# Mutations in a nanobody designed against a Luteimonas polyketide cyclase

The starting design was a 112-residue nanobody (VHH) modelled against the strands and adjoining loops of a Luteimonas polyketide cyclase, possibly a single domain of that protein. Nothing was assayed: all structures and effects on binding were computed. Residues are numbered sequentially along each chain, not by an antibody scheme.

Target: MQLPDTIASFFAIGNGADPAGLRDCFTANAVVQDERQTHTGIAAIESWLADARAASEWRAEPFGIAGDADHPVVQVHLSGSFPGSPVTLAYRFAMVDGRIAALEIR

Starting design: EVQLVESGGGLVQAGGSLRLSCVASGITGDLIWMAWYRQPPGNERDWVATIVNGDTSYADSVKGRFTVSRDNAKNTLYLQMNSLEPEDTATYYCWDVFLEIWGQGTLVTVSS

The two are predicted to dock like this:
């Protein structure tokens, strides 16, 4: 399956690749909504991902993509040591100039 | 109960301008991820513009002519439409992405 480069980098970083590129995946004012919590701006998003990695061992495996190029929806198998593993989630993106402006995980 | 209500549509001559409003009621917190869509007569809904916390993006067909903005104090989303063309004729809808709710739409008719 082929993902847009920025989205592929985001998943790779979440799965353990070097986090140095995370801020390049997002716009300056980007938002992430996960578990009904909203994280706004690069610093908050970096903390969100770092906290998620610290809380449990997990891996996000994309297996489908839909929507248009500006609003892709990526289907993800999320597995790991967290309660309720494994789960299937939808990662809904808004892309602006090739960067993630919004991400909602459901 | 959350509702989105669009207004500001009407009949306008080509080259003219309109400003559409989308007022959100019953919402807790700010409007963060919103979009405008339009449905030309007899066609599917097409994406027009998106605003995410100050970041905006536009369909190619409206870039440079349309501007989306938000008034936080009024929980209102705006679409400023300039240099209107007959092909802009459509019912315009606002969409809240997180809540997955549509407004009822407002009709814009652009005459030649």
């Amino acid at each position: 399956m082929q993902l847009p480069d920025t989205i592929a980098s985001f998943f790779a970083i979440g799965n353990g690749a070097d986090p140095a590129g995370l801020r390049d995946c997002f716009t300056a004012n980007a938002v992430v909504q996960d578990e009904r919590q909203t994280h706004t701006g690069i610093a908050a998003i970096e903390s969100w991902l770092a906290d998620a990695r610290a809380a449990s061992e997990w891996r996000a495996e994309p297996f489908g993509i839909a929507g248009d190029a500006d609003h892709p929806v990526v289907q993800v198998h999320l597995s790991g040591s967290f309660p309720g593993s494994p789960v299937t989630l939808a990662y809904r993106f808004a892309m602006v100039d090739g960067r993630i402006a919004a991400l909602e995980i459901r | 109960e959350v509702q989105l209500v669009e207004s500001g549509g009407g009949l306008v001559q080509a080259g003219g301008s309109l400003r559409l409003s989308c007022v959100a009621s019953g919402i807790t917190g700010d409007l963060i991820w919103m979009a405008w869509y339009r449905q030309p007569p007899g066609n599917e809904r097409d994406w027009v513009a998106t605003i995410v916390n100050g970041d905006t993006s536009y369909a190619d067909s409206v870039k440079g002519r349309f501007t989306v903005s938000r008034d936080n104090a009024k929980n209102t989303l705006y679409l400023q439409m300039n240099s209107l063309e007959p092909e802009d004729t459509a019912t315009y809808y606002c969409w809240d992405v997180f809540l997955e709710i549509w407004g009822q739409g407002t009709l814009v008719t652009v005459s030649s």

In CDR1, I32 lay against target V31, and W33 against target F93, A94 and A102. Framework W47 met target D70 and H71. In CDR2, V52 covered target A101 and A102, while T50, N53 and D55 hydrogen-bonded to target H71, the N29 backbone and T27, respectively. In CDR3, F98 rested on target Q33 and E104, and E100 formed salt bridges with target R92 and R106. All mutations were in the binder, and each mutant was made from the best design so far, called the parent.

1. T50→F + S57→G + F98→Q altered the hydrogen bond partner of target H71, a serine grazing target M95 and V96, and the ring over target Q33 and E104. These mutations were predicted to improve binding greatly, and the mutant became the parent. The pose shifted: F50 settled against target D70, A94 and V96, and W33 exchanged target F93 for L103 and E104. G57 and Q98 made only marginal contact, and D55 lost its hydrogen bond. Covering a nonpolar patch with F50 plausibly outweighed the lost polar bonds, although its contribution was not isolated.

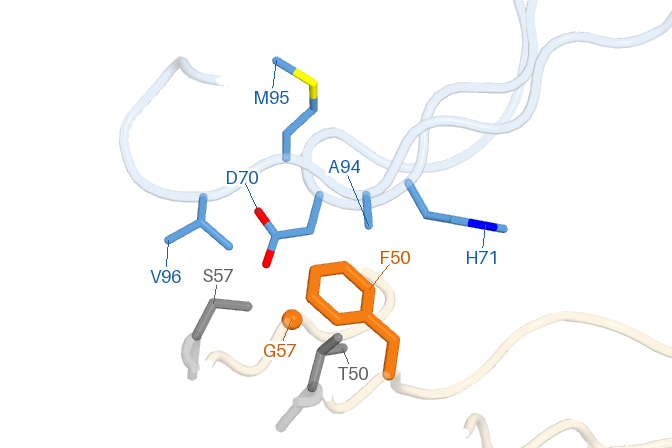
T50→F and S57→G near target D70, H71, A94 and V96, with old side chains gray, new ones orange and target residues blue. These views use one predicted model apiece and draw its polar contacts as dashes; the text counts only contacts that most of the models share.

2. In W33→R + G57→K + Y58→K, the tryptophan had covered target A102, L103 and E104, G57 had skirted target D70, and the Y58 backbone had hydrogen-bonded to D70. So edited, the binder was expected to bind far less strongly. No reliable pose emerged. Arginine probably could not replace the broad indole surface, whatever the lysines offered the nearby aspartate.

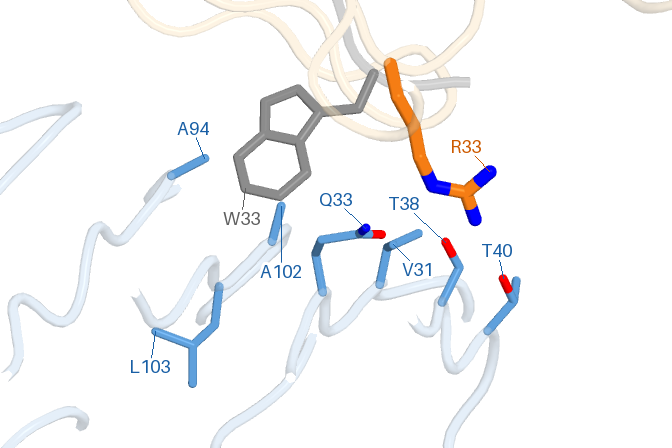
W33→R, overlaid on the parent pose, near target V31, A94, A102 and L103.

3. F50→N + N53→A + V97→I replaced the ring on target A94 and V96, the hydrogen bond to the target N29 backbone, and a valine touching target E104. With these mutations, the modelled binder held the target much less firmly. Its placement became uncertain, perhaps because a nonpolar contact and a polar anchor were removed together.

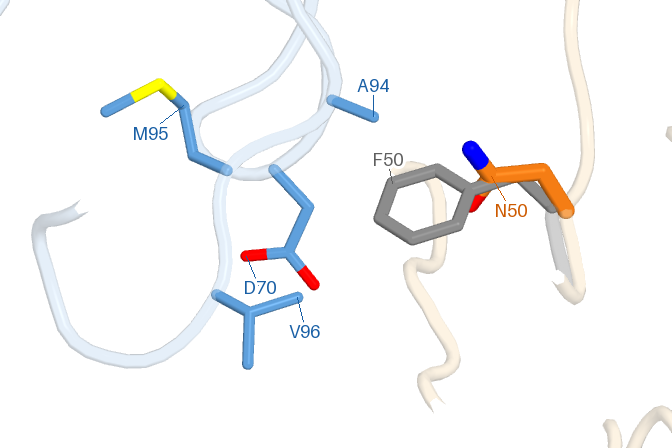
F50→N, overlaid on the parent pose, near target D70, A94 and V96.

4. I32→M + D55→L + Y58→N changed residues that had brushed target V31, leaned on target V96 and bonded through the backbone to target D70, respectively. Predicted affinity fell steeply, with no dependable pose. The contacts did not explain this, since leucine should suit a valine neighbour and asparagine retains the backbone groups.

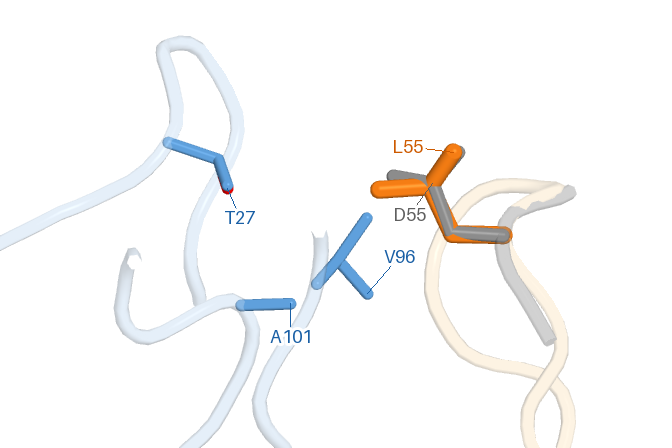
D55→L, overlaid on the parent pose, near target T27, V96 and A101.

5. W33→Y + V97→Q + Q98→H involved the indole over target A102 to E104, the valine beside target E104, and a glutamine just reaching target Q33 and T38. Compared with the parent, the mutant gave much looser computed binding and could not be placed reliably. Tyrosine, though aromatic, may have been too small to stand in for tryptophan.

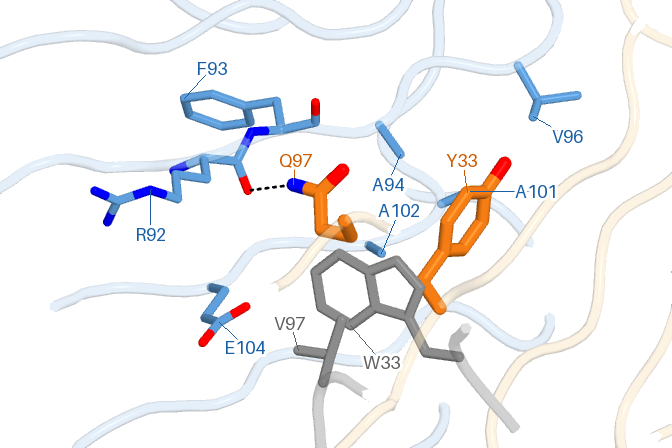
W33→Y and V97→Q near target F93, A94, A102 and E104.

6. F50→H + D55→Y + G57→R altered both residues resting on target V96, along with the glycine at the edge of target D70. Applied to the parent, this set was predicted to disfavor binding strongly. The pose was unresolved. Histidine is more polar than phenylalanine, and the two enlarged side chains may have crowded CDR2.

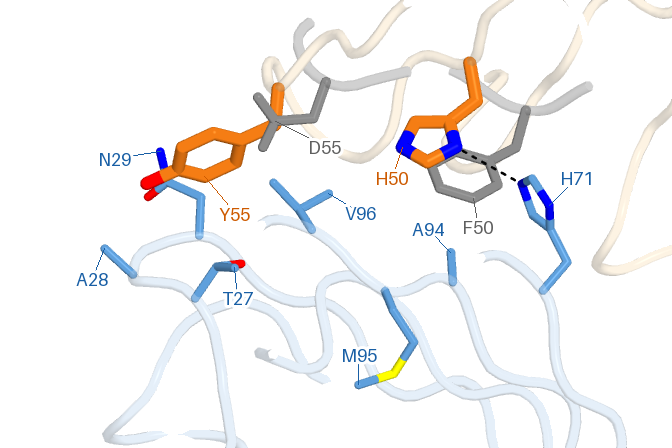
F50→H and D55→Y near target T27, H71, A94 and V96.

7. In F50→Y + A59→S + V97→I, the old residues had contacted target D70, A94 and V96, lightly touched target D68, and adjoined target E104, respectively. These conservative mutations were computed to impair binding severely, leaving no trustworthy pose. The tyrosine hydroxyl may have fitted the nonpolar patch poorly, but V97→I, shared with mutant 3, was also a candidate.

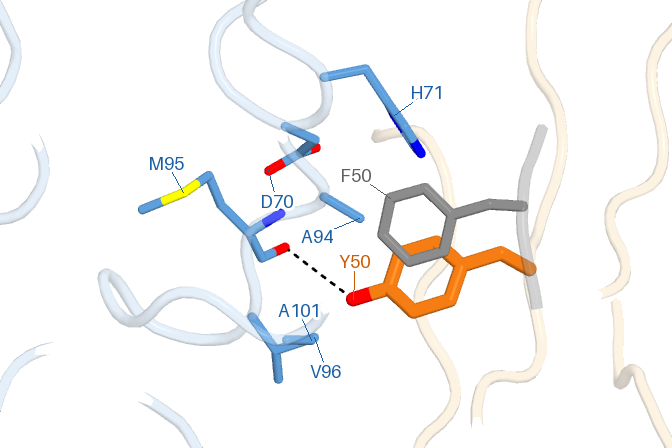
F50→Y near target D70, H71, A94 and V96.

8. N53→R + Q98→F + E100→D replaced the hydrogen bond partner of target N29 and two CDR3 residues at the fringe of target Q33, with E100 also grazing target R36. The edited binder was expected to bind more strongly, and it became the parent. R53 kept the N29 backbone bond and reached target T40, the restored F98 covered target V31, Q33 and E104, and D100 formed a salt bridge with target R106. W33 added target H71, R92 and F93, while the backbone bonds from Y58 and D60 to target D70 and D68 were lost, as was a like-charge approach of D60 to D68. Fuller coverage of the strands and better charge pairing probably contributed together.

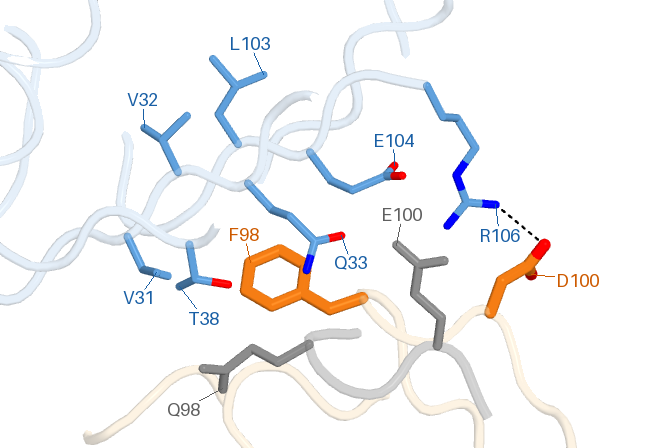
Q98→F and E100→D near target V31, Q33, E104 and R106.

9. R53→S + F98→I + D100→E changed the new contacts with target T40, with V31, Q33 and E104, and with R106. The modelled binder held the target far less firmly. S53 still bonded to target N29 but no longer reached T40, I98 retained only Q33, and W33 lost target H71 and R92. E100 had paired with R106 in the starting pose but here lay near target E104, so repulsion may have compounded the thinner packing.

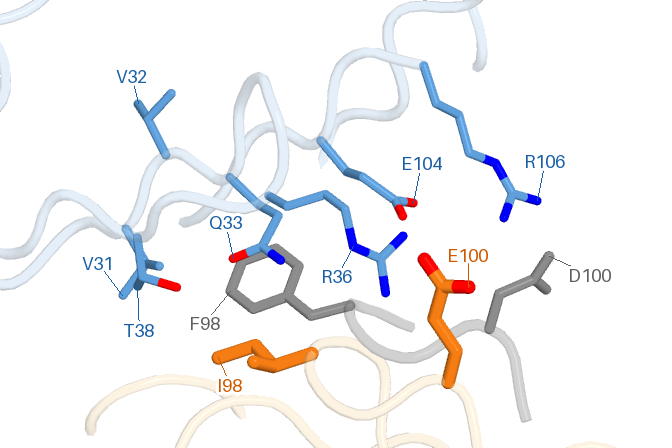
F98→I and D100→E near target V31, Q33, E104 and R106.

10. F50→Y + V52→M + R53→H altered CDR2 where it met target H71, A94 and V96, then A101 and A102, then N29 and T40. Computed affinity dropped sharply, and no well-defined pose remained. Methionine may have been too long for a close fit over two alanines, and the hydroxyl at position 50 was again a possible cause.

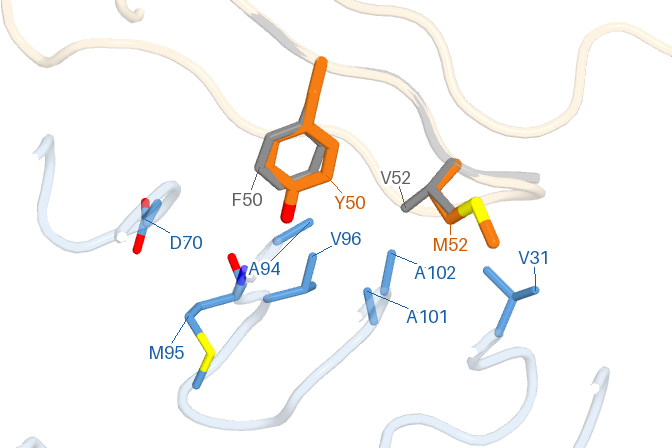
F50→Y and V52→M, overlaid on the parent pose, near target A94, V96, A101 and A102.

11. V52→M + A59→K + F98→L replaced the valine on target A101 and A102, an alanine skimming target D68, and the ring across target V31, Q33 and E104. Relative to the parent, predicted binding was much looser, and the binder's position was uncertain. Both nonpolar contacts stayed nonpolar, which suggested that shape mattered too.

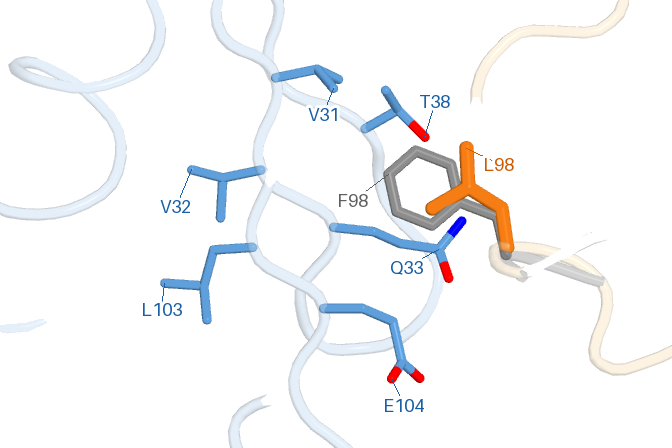
F98→L, overlaid on the parent pose, near target V31, Q33 and E104.

12. In R53→S + D55→E + F98→I, R53 had met target N29 and T40, D55 had hydrogen-bonded to target T27 beside V96, and F98 had spanned target V31, Q33 and E104. The combination was predicted to disfavor binding heavily. S53 kept only its N29 bond, E55 only V96, and I98 only Q33, while W33 and F50 both lost target H71. Since D100 was unchanged, the two mutations shared with mutant 9 were plausible causes of both declines.

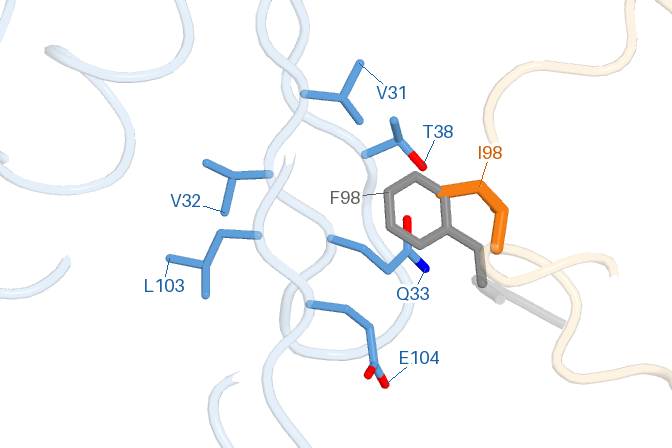
F98→I near target V31, Q33 and E104.

13. W33→H + F98→Y + D100→Y changed the indole, which now stretched from target H71 across R92 to A94 and A102 to E104, the ring on target Q33, and the salt bridge to target R106. These mutations were predicted to weaken binding greatly. No credible pose was found, consistent with shrinking the central side chain while removing a charge pair.

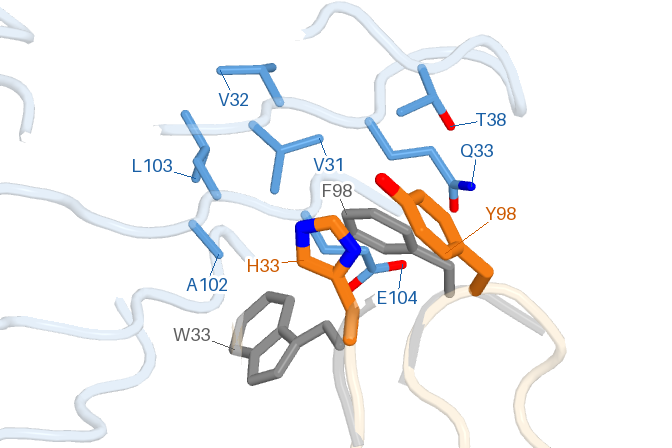
W33→H and F98→Y, overlaid on the parent pose, near target V31, Q33, A102 and E104.

14. R53→G + D55→G + D100→E removed the side chains bonded to target N29 and T27 and lengthened the partner of target R106. This mutant was expected to bind much less strongly, and its orientation was unsettled. Two glycines may have loosened CDR2 as well as deleting its polar anchors.

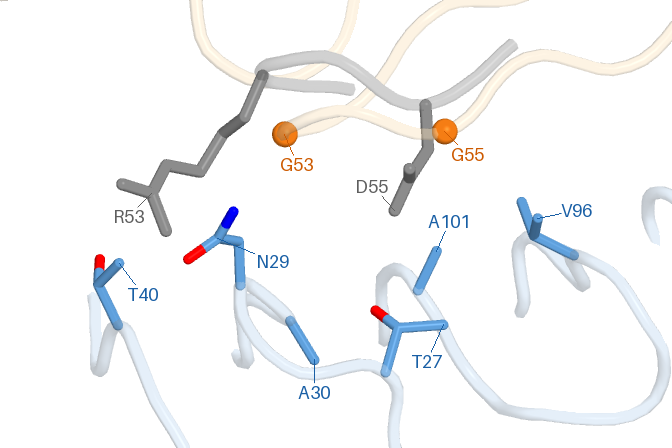
R53→G and D55→G near target T27, N29, T40 and V96.

15. V52→E + V97→Y + D100→Q replaced the valine over target A101 and A102 and two residues holding target R106, by a backbone hydrogen bond and a salt bridge respectively. The binder's predicted hold was far weaker, without a convincing pose. Placing a carboxylate against alanines was probably costly, and glutamine could not supply the lost charge.

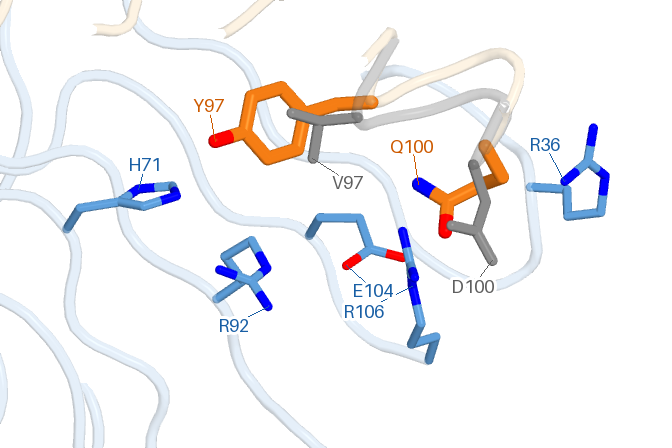
D100→Q and V97→Y, overlaid on the parent pose, near target R92, E104 and R106.

16. W33→S + T56→I + F98→Y altered the broad indole contact around target A94 and A102, a threonine glancing off target V96, and the ring on target Q33. Modelled affinity declined steeply, and the complex was poorly defined. Serine presumably left much of the strand surface uncovered.

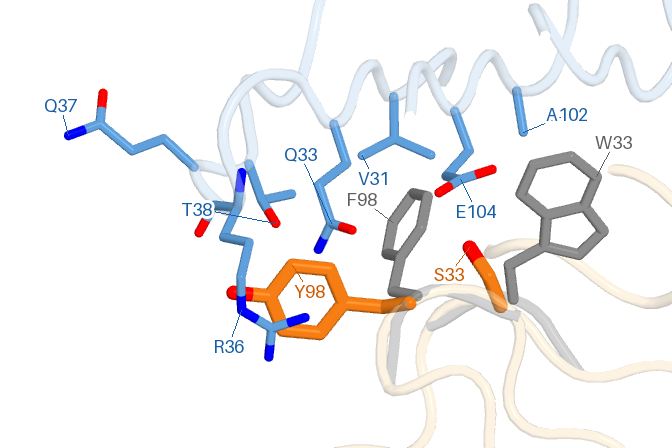
W33→S and F98→Y, overlaid on the parent pose, near target V31, Q33, A102 and E104.

17. In V52→L + T56→G + F98→Y, the old residues had covered target A101 and A102, grazed target V96, and lain across target V31, Q33 and E104. Computed binding was much looser than the parent's, with no reliable placement. Leucine may have overfilled the valine site, although F98→Y, shared with mutants 13 and 16, could also have been responsible.

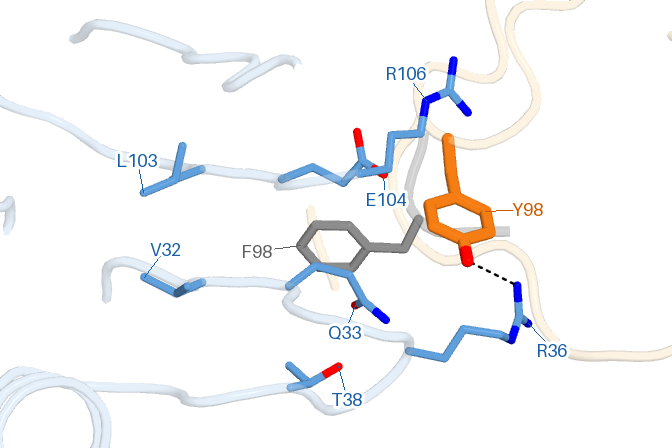
F98→Y near target Q33, T38, E104 and R106.

Mutant 8 was the best design overall, with a confidently modelled interface and far better predicted binding than the start. It carried T50→F + N53→R + S57→G + E100→D, position 98 having returned to phenylalanine.

Final design: EVQLVESGGGLVQAGGSLRLSCVASGITGDLIWMAWYRQPPGNERDWVAFIVRGDTGYADSVKGRFTVSRDNAKNTLYLQMNSLEPEDTATYYCWDVFLDIWGQGTLVTVSS

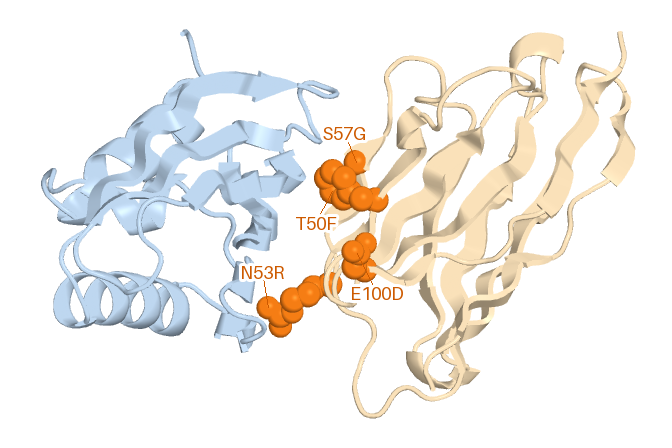
The final complex, with the target pale blue, the binder pale orange and side chains that differ from the start as orange spheres.

Because mutations always came in groups, preferences at single positions remained inferences. The predictions favored a nonpolar centre: binder W33 across the target strands around A94 and A102, F50 on target A94 and V96, a compact V52 over target A101 and A102, and F98 on target V31, Q33 and E104. Around it, they favored R53 reaching target N29 and T40, D55 bonded to target T27, and D100 paired with target R106. Framework Y37 and W47, both contacting target H71, also supported the interface but were never varied. The predictions argued against shrinking W33, making F50 more polar, enlarging or charging V52, substituting aliphatic residues or tyrosine for F98, and lengthening or neutralizing either aspartate.